The surface covered by this nanobody lay on a cupin type-1 domain-containing protein from Weissella. It ran from a strand and loop bearing hydrophobic and basic side chains, past a tryptophan-containing loop, to an acidic helix.

Target: MEEKEVATQYGVKTNFRLMPNGEARLGLVATDGSSYTRTVNQTGAWQNSHYHEKYQEVYIVQTGKVVLATYEANDELKLTVYQTGDYFVVPARQSHNIYQEAHAVTHNVKFGDSEPTDWHADEQLDRLIADVDVQTLV

Starting nanobody: EVQLVESGGGLVQAGGSLRLSCAASGSISSIAYMGWYRQAPGKQRVVVASIASNGRITYSNSVKGRFTISRDNAKNTVYLQMNSLKPEDTAVYYCWLMPSPDYDYWGQGTQVTVSS

Folding the sequences together gives this model.
Amino acid sequence: MEEKEVATQYGVKTNFRLMPNGEARLGLVATDGSSYTRTVNQTGAWQNSHYHEKYQEVYIVQTGKVVLATYEANDELKLTVYQTGDYFVVPARQSHNIYQEAHAVTHNVKFGDSEPTDWHADEQLDRLIADVDVQTLV
Amino acid sequence: EVQLVESGGGLVQAGGSLRLSCAASGSISSIAYMGWYRQAPGKQRVVVASIASNGRITYSNSVKGRFTISRDNAKNTVYLQMNSLKPEDTAVYYCWLMPSPDYDYWGQGTQVTVSS
């Protein structure tokens, strides 16, 4: 089914995109602002570090491994590895980034009475991630 | 609502240079990516270069070493300096802005034609 057909037939906003970091995304945004994204990565990549003011997120790992980057209480980097069958929650205002290994498949749902504009970059977390040898974790 | 206005396209001889500009205006809450795509006749629109929110720059292999992307954050403007142009670079070049991964905006495109 073509992207335009999905948007028209089901009344959702769509964003089907091959991202610069190599992620192929199938994104849907419902009229109430909640969203769904399926992500497949061909090469393995980090996303961009960010947080949401209101959105909460659930990630489900269908295939492969992902690494969640967040802050410790002392603002040091925390890395958590998830794999096939795992899920995790990212609460509102928690800065995070995701490394998704090559060929991994994830599903992400965002909810919490918000809109797609609720996305705020966290450059400090990106600086901490720059030194990570993620291949030792996956 | 965001509007993207491209400029700088045109006809140039192989080996020449062009500089594309794209100014973003309107209500912009964030910028996860800005960049350039291009579409040659009969082909799919493909990425040329992008700048992520953390400053990370990505180029397609076909343009590495010849094209340089840059951004002026104060003006919400992205530039593409295209050097050593080849006939294969002939395409419509689209400005692309992604405030968040859930949605993006596209310019109307500017034609770049490289003659042999």

Every structure and effect described here came from a computed prediction, not a measurement. Numbering is sequential along each chain and follows no antibody scheme.

At the start, the binder's CDR1 (S29, S30, A32, Y33) met target M19, P20, N48, T117 and W119. CDR2 (S50, S53, N54) reached target P20, W119 and D126, while CDR3 (W96 to D104) spanned target R17, M19, P20, R25, K110 and the loop from P116 to W119.

## Step 1

Bearing N54Y/W96R/D102S/Y103G, the binder was predicted to bind far less strongly, and the starting sequence remained the working design. The variant could not be placed reliably. Previously, N54 had rested on target D126, W96 on target P20 and Y103 on target P116 and T117, while D102 paired with target K110. Removing two aromatic rings and a salt bridge from CDR3 probably stripped away too much support.

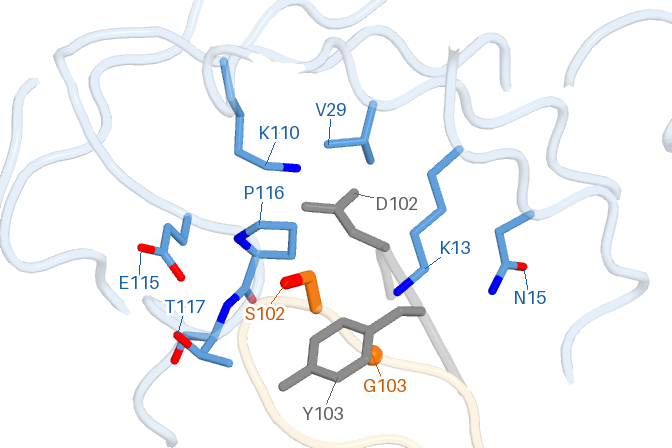
D102S and Y103G laid onto the earlier pose, with old side chains gray, new ones orange and target residues, including K110, P116 and T117, blue. These views use one predicted model apiece and draw its polar contacts as dashes; only those that persist from model to model count as bonds in the text.

## Step 2

Had A32I/P101W been adopted, the target was expected to be held more weakly, so the pair was dropped. I32 still touched target W119 but lacked alanine's backbone hydrogen bond to target N48. W101 left target R25 for S35, Y55 and K110. Binder S30 and S100 both lost their packing against target W119, suggesting that the added bulk disturbed its neighbours.

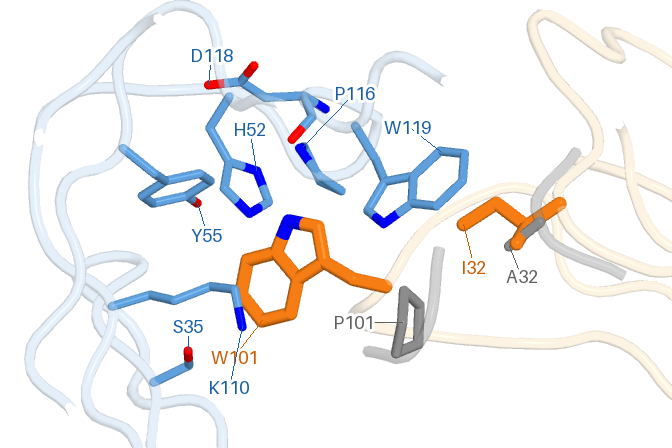
P101W and A32I with target S35, Y55, K110 and W119.

## Step 3

The predicted binding outlook for S53H/D104Q was about neutral, and the working design stood. H53 moved from target W119 to A121 and E123, while Q104 gave up the salt bridge to target R17. CDR1 gained hydrogen bonds to target H120 and A121 but lost one to W119. Either gains offset losses or the salt bridge mattered little.

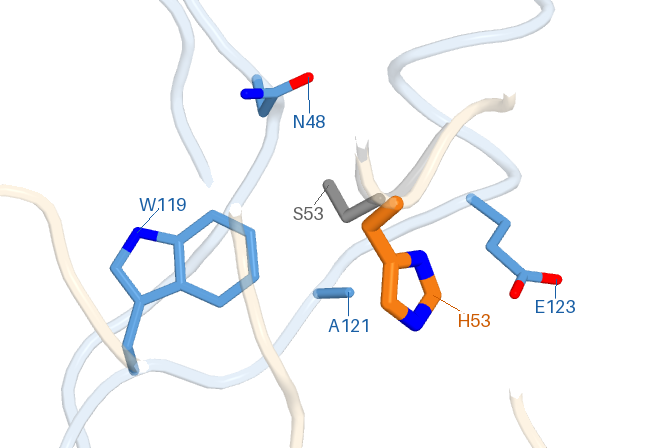
S53H with target W119, A121 and E123.

## Step 4

Taken as a whole, S30D/N54F/T58I/P101Y was modelled as binding more tightly, and it became the working design. Where proline had touched target R25 and W119, Y101 also reached M19, Q47 and H50 and hydrogen-bonded to the backbone and side chain of target N48. Tyrosine's ring and hydroxyl plausibly suited this partly polar site.

In CDR2, F54 left target D126 to lie along A121, D122 and E123, and I58 settled on target P20 and N21, where threonine had only grazed P20. The unchanged binder R56 gained a hydrogen bond to target N48 and a salt bridge to D126. D30 shifted its hydrogen bond from the backbone of target W119 to that of A121. No single mutation could be credited.

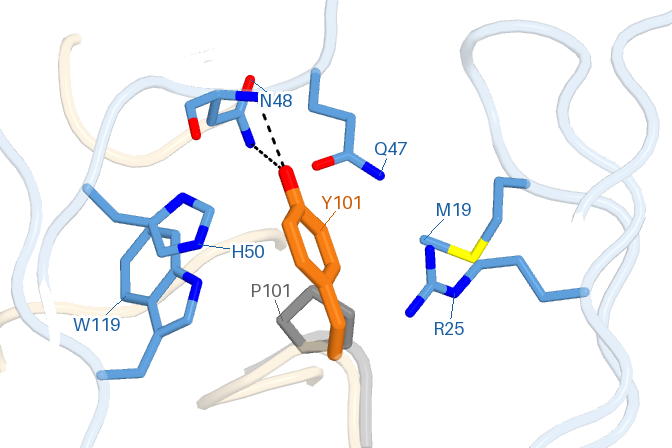
P101Y with target M19, R25, Q47, N48, H50 and W119.

## Step 5

In the presence of Y33D/D104G, predicted binding appeared greatly diminished, and neither mutation was kept. No dependable complex emerged. Y33 had covered target M19 and P20, a nonpolar patch likely to disfavour a carboxylate, and glycine could not replace the salt bridge from D104 to target R17.

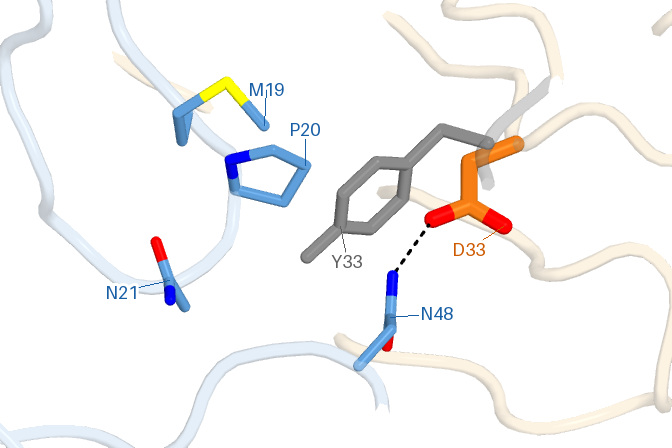
Y33D with target M19, P20, N21 and N48.

## Step 6

Carrying D30S/Y103F, the binder was predicted to bind more strongly, and both mutations entered the working design. The restored S30 only brushed target W119, giving up aspartate's hydrogen bond to target A121. F103 lay on target P116 and T117 as tyrosine had. Binder S29 gained packing on target T117, while Y101 lost it on target W119. Shedding a charge or a hydroxyl may have made burial cheaper, but the contacts offered no clear explanation.

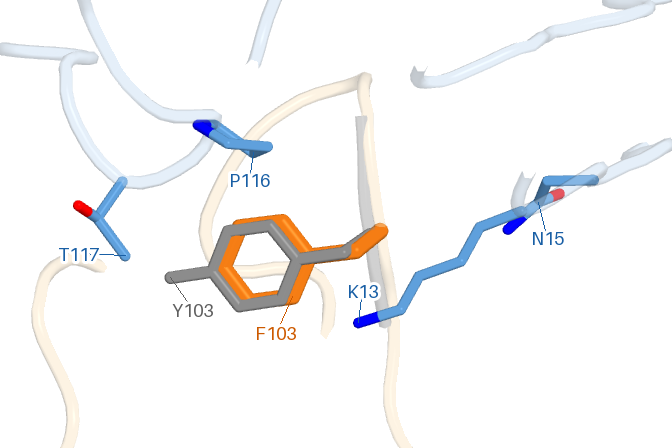
Y103F with target P116 and T117.

## Step 7

Were S50A/A52V/P99R/Y101K adopted, a weaker hold on the target was expected, so the set was discarded. In CDR2, A50 and V52 made much the same contacts as before, while R99 in CDR3 reached target T117. K101 abandoned tyrosine's site around target N48 for a salt bridge to target E57 and a hydrogen bond to Y59. Binder A32 also lost its bond to target N48, and the new polar contacts apparently did not compensate.

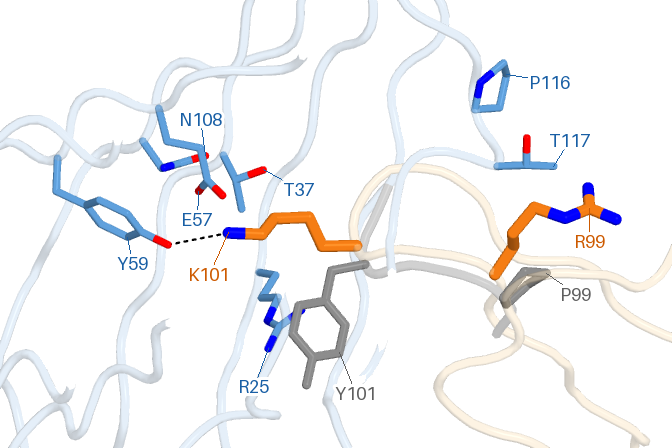
Y101K and P99R with target T37, E57, Y59 and T117.

## Step 8

For S29P/Y33H/I58Y/Y101N, the computed binding outlook was strongly negative, and the working design was retained. With no trustworthy placement, only the old contacts offered clues. Binder Y33 and I58 had both met target P20, S29 had touched target T117, and Y101 had stretched between target M19 and N48, a span probably beyond asparagine.

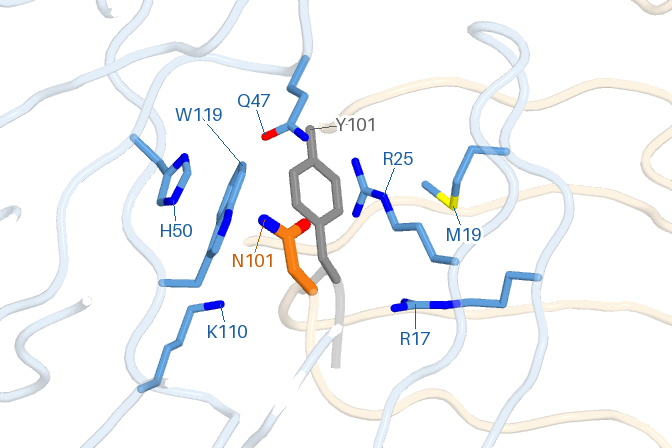
Y101N with target M19, R25, Q47 and H50.

## Step 9

As a pair, A32E/F54N was modelled as binding far less tightly and was rejected. E32 formed a salt bridge with target R25 and a hydrogen bond to N48. N54 traded packing along target A121 to E123 for a hydrogen bond to D126. Meanwhile, binder I58 lost target N21 and binder Y101 lost target M19. Polar groups must shed water to pair, so these bonds may have been worth less than the lost packing.

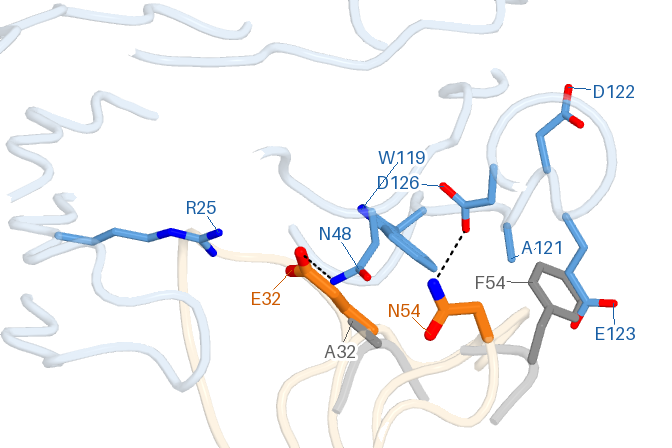
F54N and A32E with target R25, N48, A121, E123 and D126.

## Step 10

With M98A/F103Y present, computed binding appeared diminished, and the pair was set aside. Alanine fell short of target M19, which methionine had contacted. Y103 kept target P116 and T117, but binder S29 and D102 lost their packing on that loop. Either a gap beside target M19 or the returning hydroxyl could have been responsible.

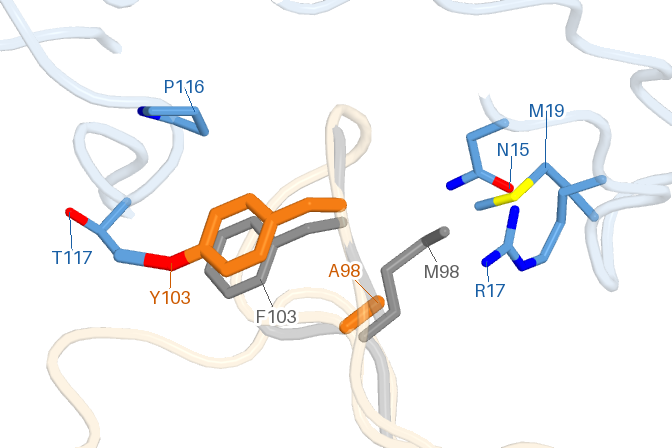
F103Y and M98A with target M19, P116 and T117.

## Step 11

Bearing Y33R/D104A, the binder was predicted to bind much less strongly, and the variant went no further. Its position on the target was uncertain. As in step 5, a charge replaced the ring on target M19 and P20, and the acid facing target R17 was removed. Because step 3 had tolerated losing that salt bridge, albeit in an earlier design, suspicion fell mainly on the loss of Y33.

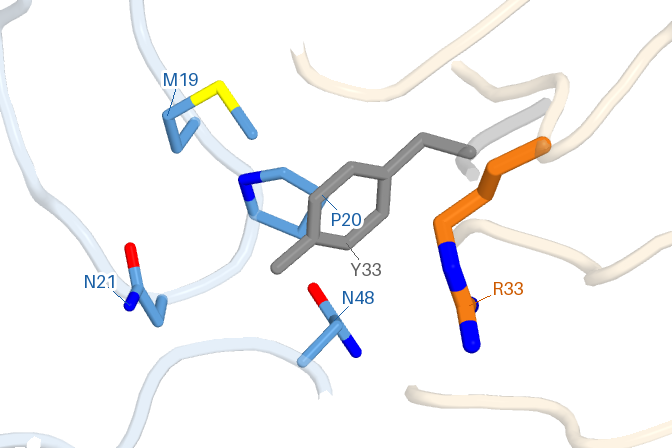
Y33R with target M19, P20, N21 and N48.

## Step 12

Had F54E/Y101L been accepted, the target was expected to be held far more weakly, so it was declined. E54 exchanged the ring's packing for a negative charge near target D126, a likely repulsion. L101 touched target Q47 and bonded to R25 through its own backbone, but lacked tyrosine's hydrogen bonds to target N48. The binder's framework residues Y37 and V47 also lost target L18 and P20, respectively.

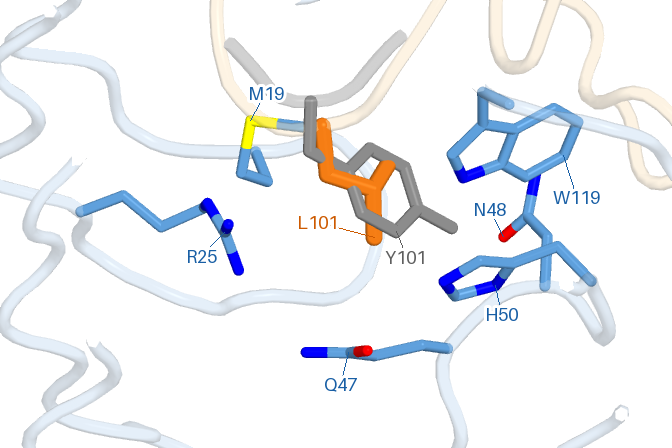
Y101L with target R25, Q47 and N48.

## Step 13

The predicted binding outlook for Y33E/F54R/D102W/F103V was sharply negative, and none was carried forward. E33 left target M19 and P20 to bond with N48, R54 touched target E123 and D126 without a salt bridge, and V103 kept only target P116. W102 traded the salt bridge to target K110 for broad packing that included target N15, V29 and T37. That extra surface apparently could not offset the losses.

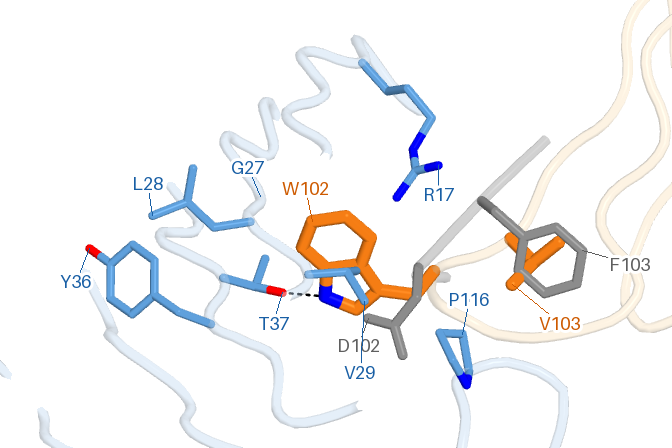
D102W and F103V with target G27, L28, V29, T37 and P116.

## Step 14

Taken together, A32S/S100D was modelled as binding much less tightly than the working design, which stayed in place. S32 preserved alanine's contacts. D100 swapped serine's hydrogen bond to the backbone of target P116 for a salt bridge to K110. The binder shifted, losing framework contacts with target L18 and P20. A second acid drawn to the lysine that already partnered binder D102 may have pulled it out of position.

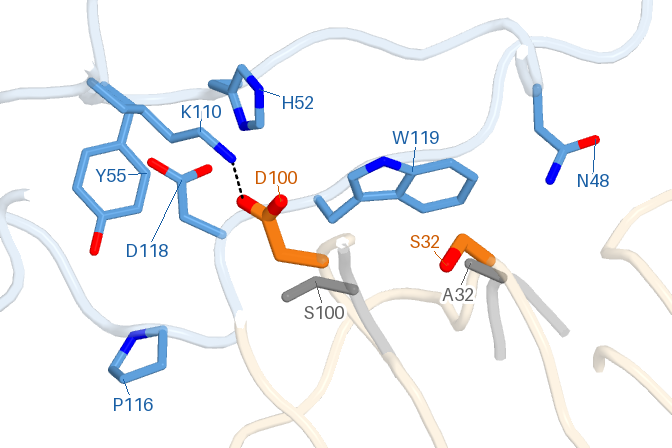
S100D and A32S with target N48, K110, P116 and W119.

## Step 15

In the presence of S29R/S53R/I58Q/F103L, predicted binding appeared reduced, and the set was not kept. R29 left target T117 for a salt bridge to E115, and R53 leaned on target A121. However, Q58 lost target N21, L103 lost target T117, and binder A32 lost its bond to target N48. Once more, a new charge pair seemed a poor exchange for the existing fit.

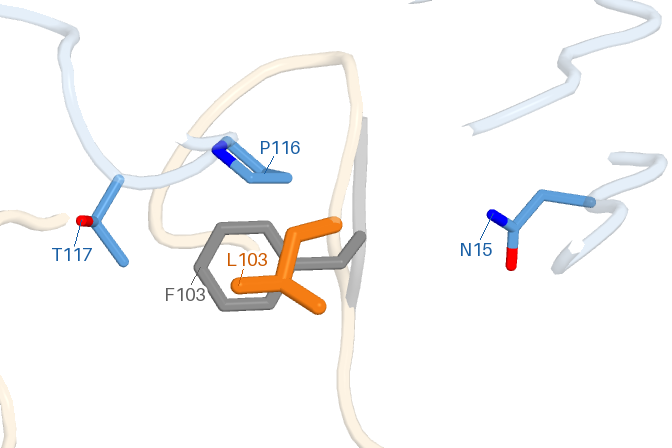
F103L with target N15, P116 and T117.

## Step 16

Were F54Y/R56K/S100T/F103T adopted, the expected hold on the target would have loosened, so the working design was unchanged. Y54 moved from target A121, D122 and E123 to N48 and D126, the former partners of binder R56, while K56 found no lasting contact. T100 kept serine's hydrogen bond, but T103 scarcely reached target P116. Losing arginine's branched hydrogen-bonding group or the ring at 103 could each have contributed.

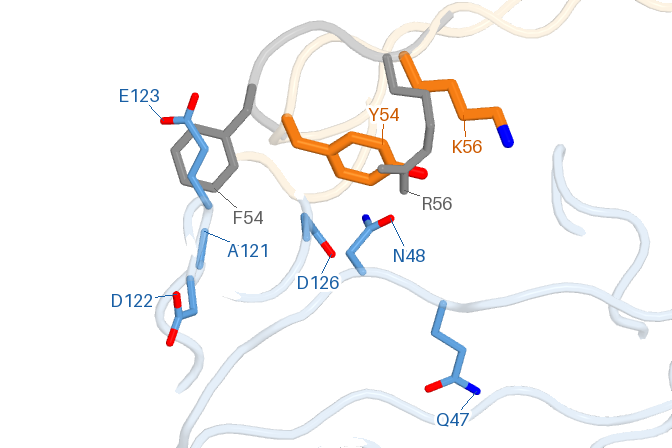
F54Y and R56K with target N48, A121, D122, E123 and D126.

## Step 17

Carrying S30Y/Y101H, the binder was predicted to bind far more weakly, and both mutations were dropped. Y30 added packing on target W119 and A121, but H101 retained only target R25 among tyrosine's partners. Binder Y33 turned from target P20 towards N48, and binder A32 lost its bond there. The smaller ring probably could not fill tyrosine's site.

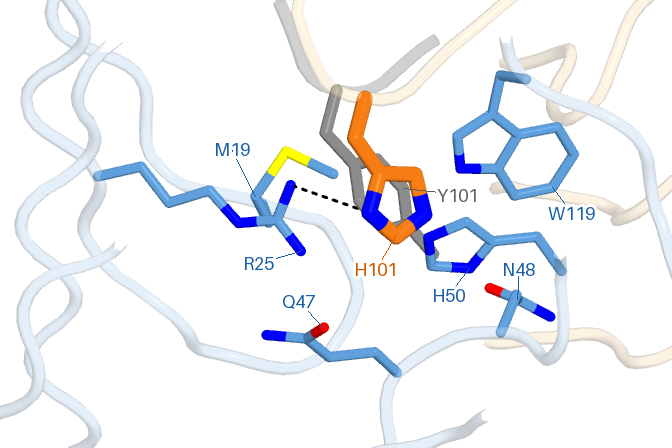
Y101H with target M19, R25, Q47 and N48.

## Step 18

For S29I/F103Y, the computed binding outlook was negative, and the working design stood. I29 still touched target T117, and Y103 still covered target P116 and T117, so the contacts did not explain the decline. Together with steps 6 and 10, it suggested a preference for phenylalanine over tyrosine at 103, although that mutation was never tested alone.

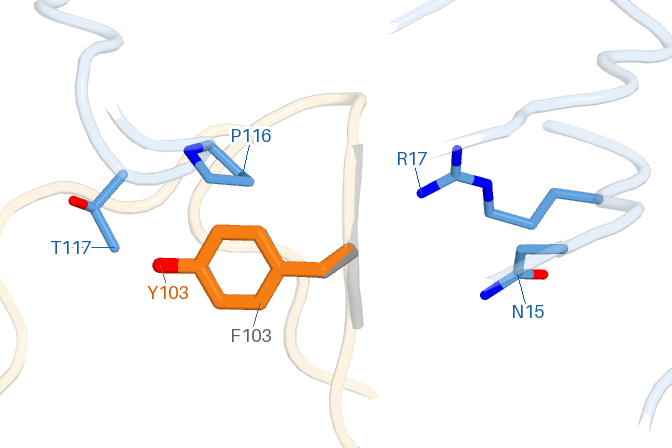
F103Y with target N15, R17, P116 and T117.

## The resulting design

The best design overall came from step 6 and differed from the start by N54F/T58I/P101Y/Y103F, position 30 having returned to serine. Its interface was predicted with confidence.

Final nanobody: EVQLVESGGGLVQAGGSLRLSCAASGSISSIAYMGWYRQAPGKQRVVVASIASFGRIIYSNSVKGRFTISRDNAKNTVYLQMNSLKPEDTAVYYCWLMPSYDFDYWGQGTQVTVSS

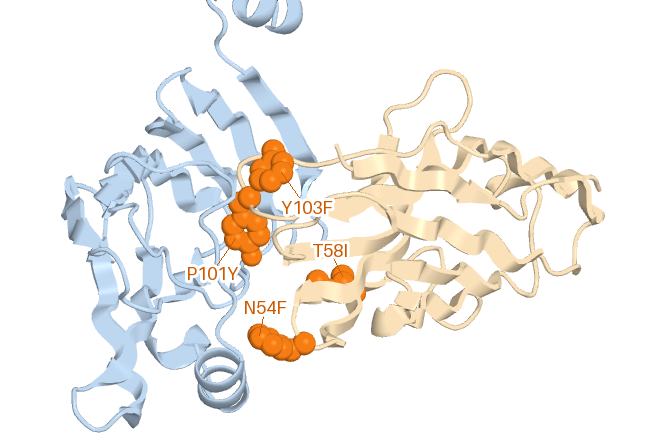
The whole final complex, with the target pale blue, the binder pale orange and side chains that differ from the start as orange spheres.

## What the predictions favoured

Because mutations always came in groups, preferences at single positions remained inferences. The predictions favoured hydrophobic cover over target M19 and P20, supplied by binder Y33, I58, W96 and M98. In CDR3 they favoured tyrosine at 101, which both packed and hydrogen-bonded around target N48, and phenylalanine at 103 against target P116 and T117. In CDR2 they favoured phenylalanine at 54 along target A121 to E123, with arginine at 56 linking target N48 and D126. Binder aspartates 102 and 104 matched target K110 and R17, though the case for D104 was weaker.

The better designs kept binder positions 32 and 100 small and uncharged. The changes to avoid, by these predictions, were charges at binder 32, 33, 54 or 100, replacements for Y101, and non-aromatic residues at 103. Above all, the predictions disfavoured new salt bridges gained at the expense of established packing or the hydrogen bonds to target N48.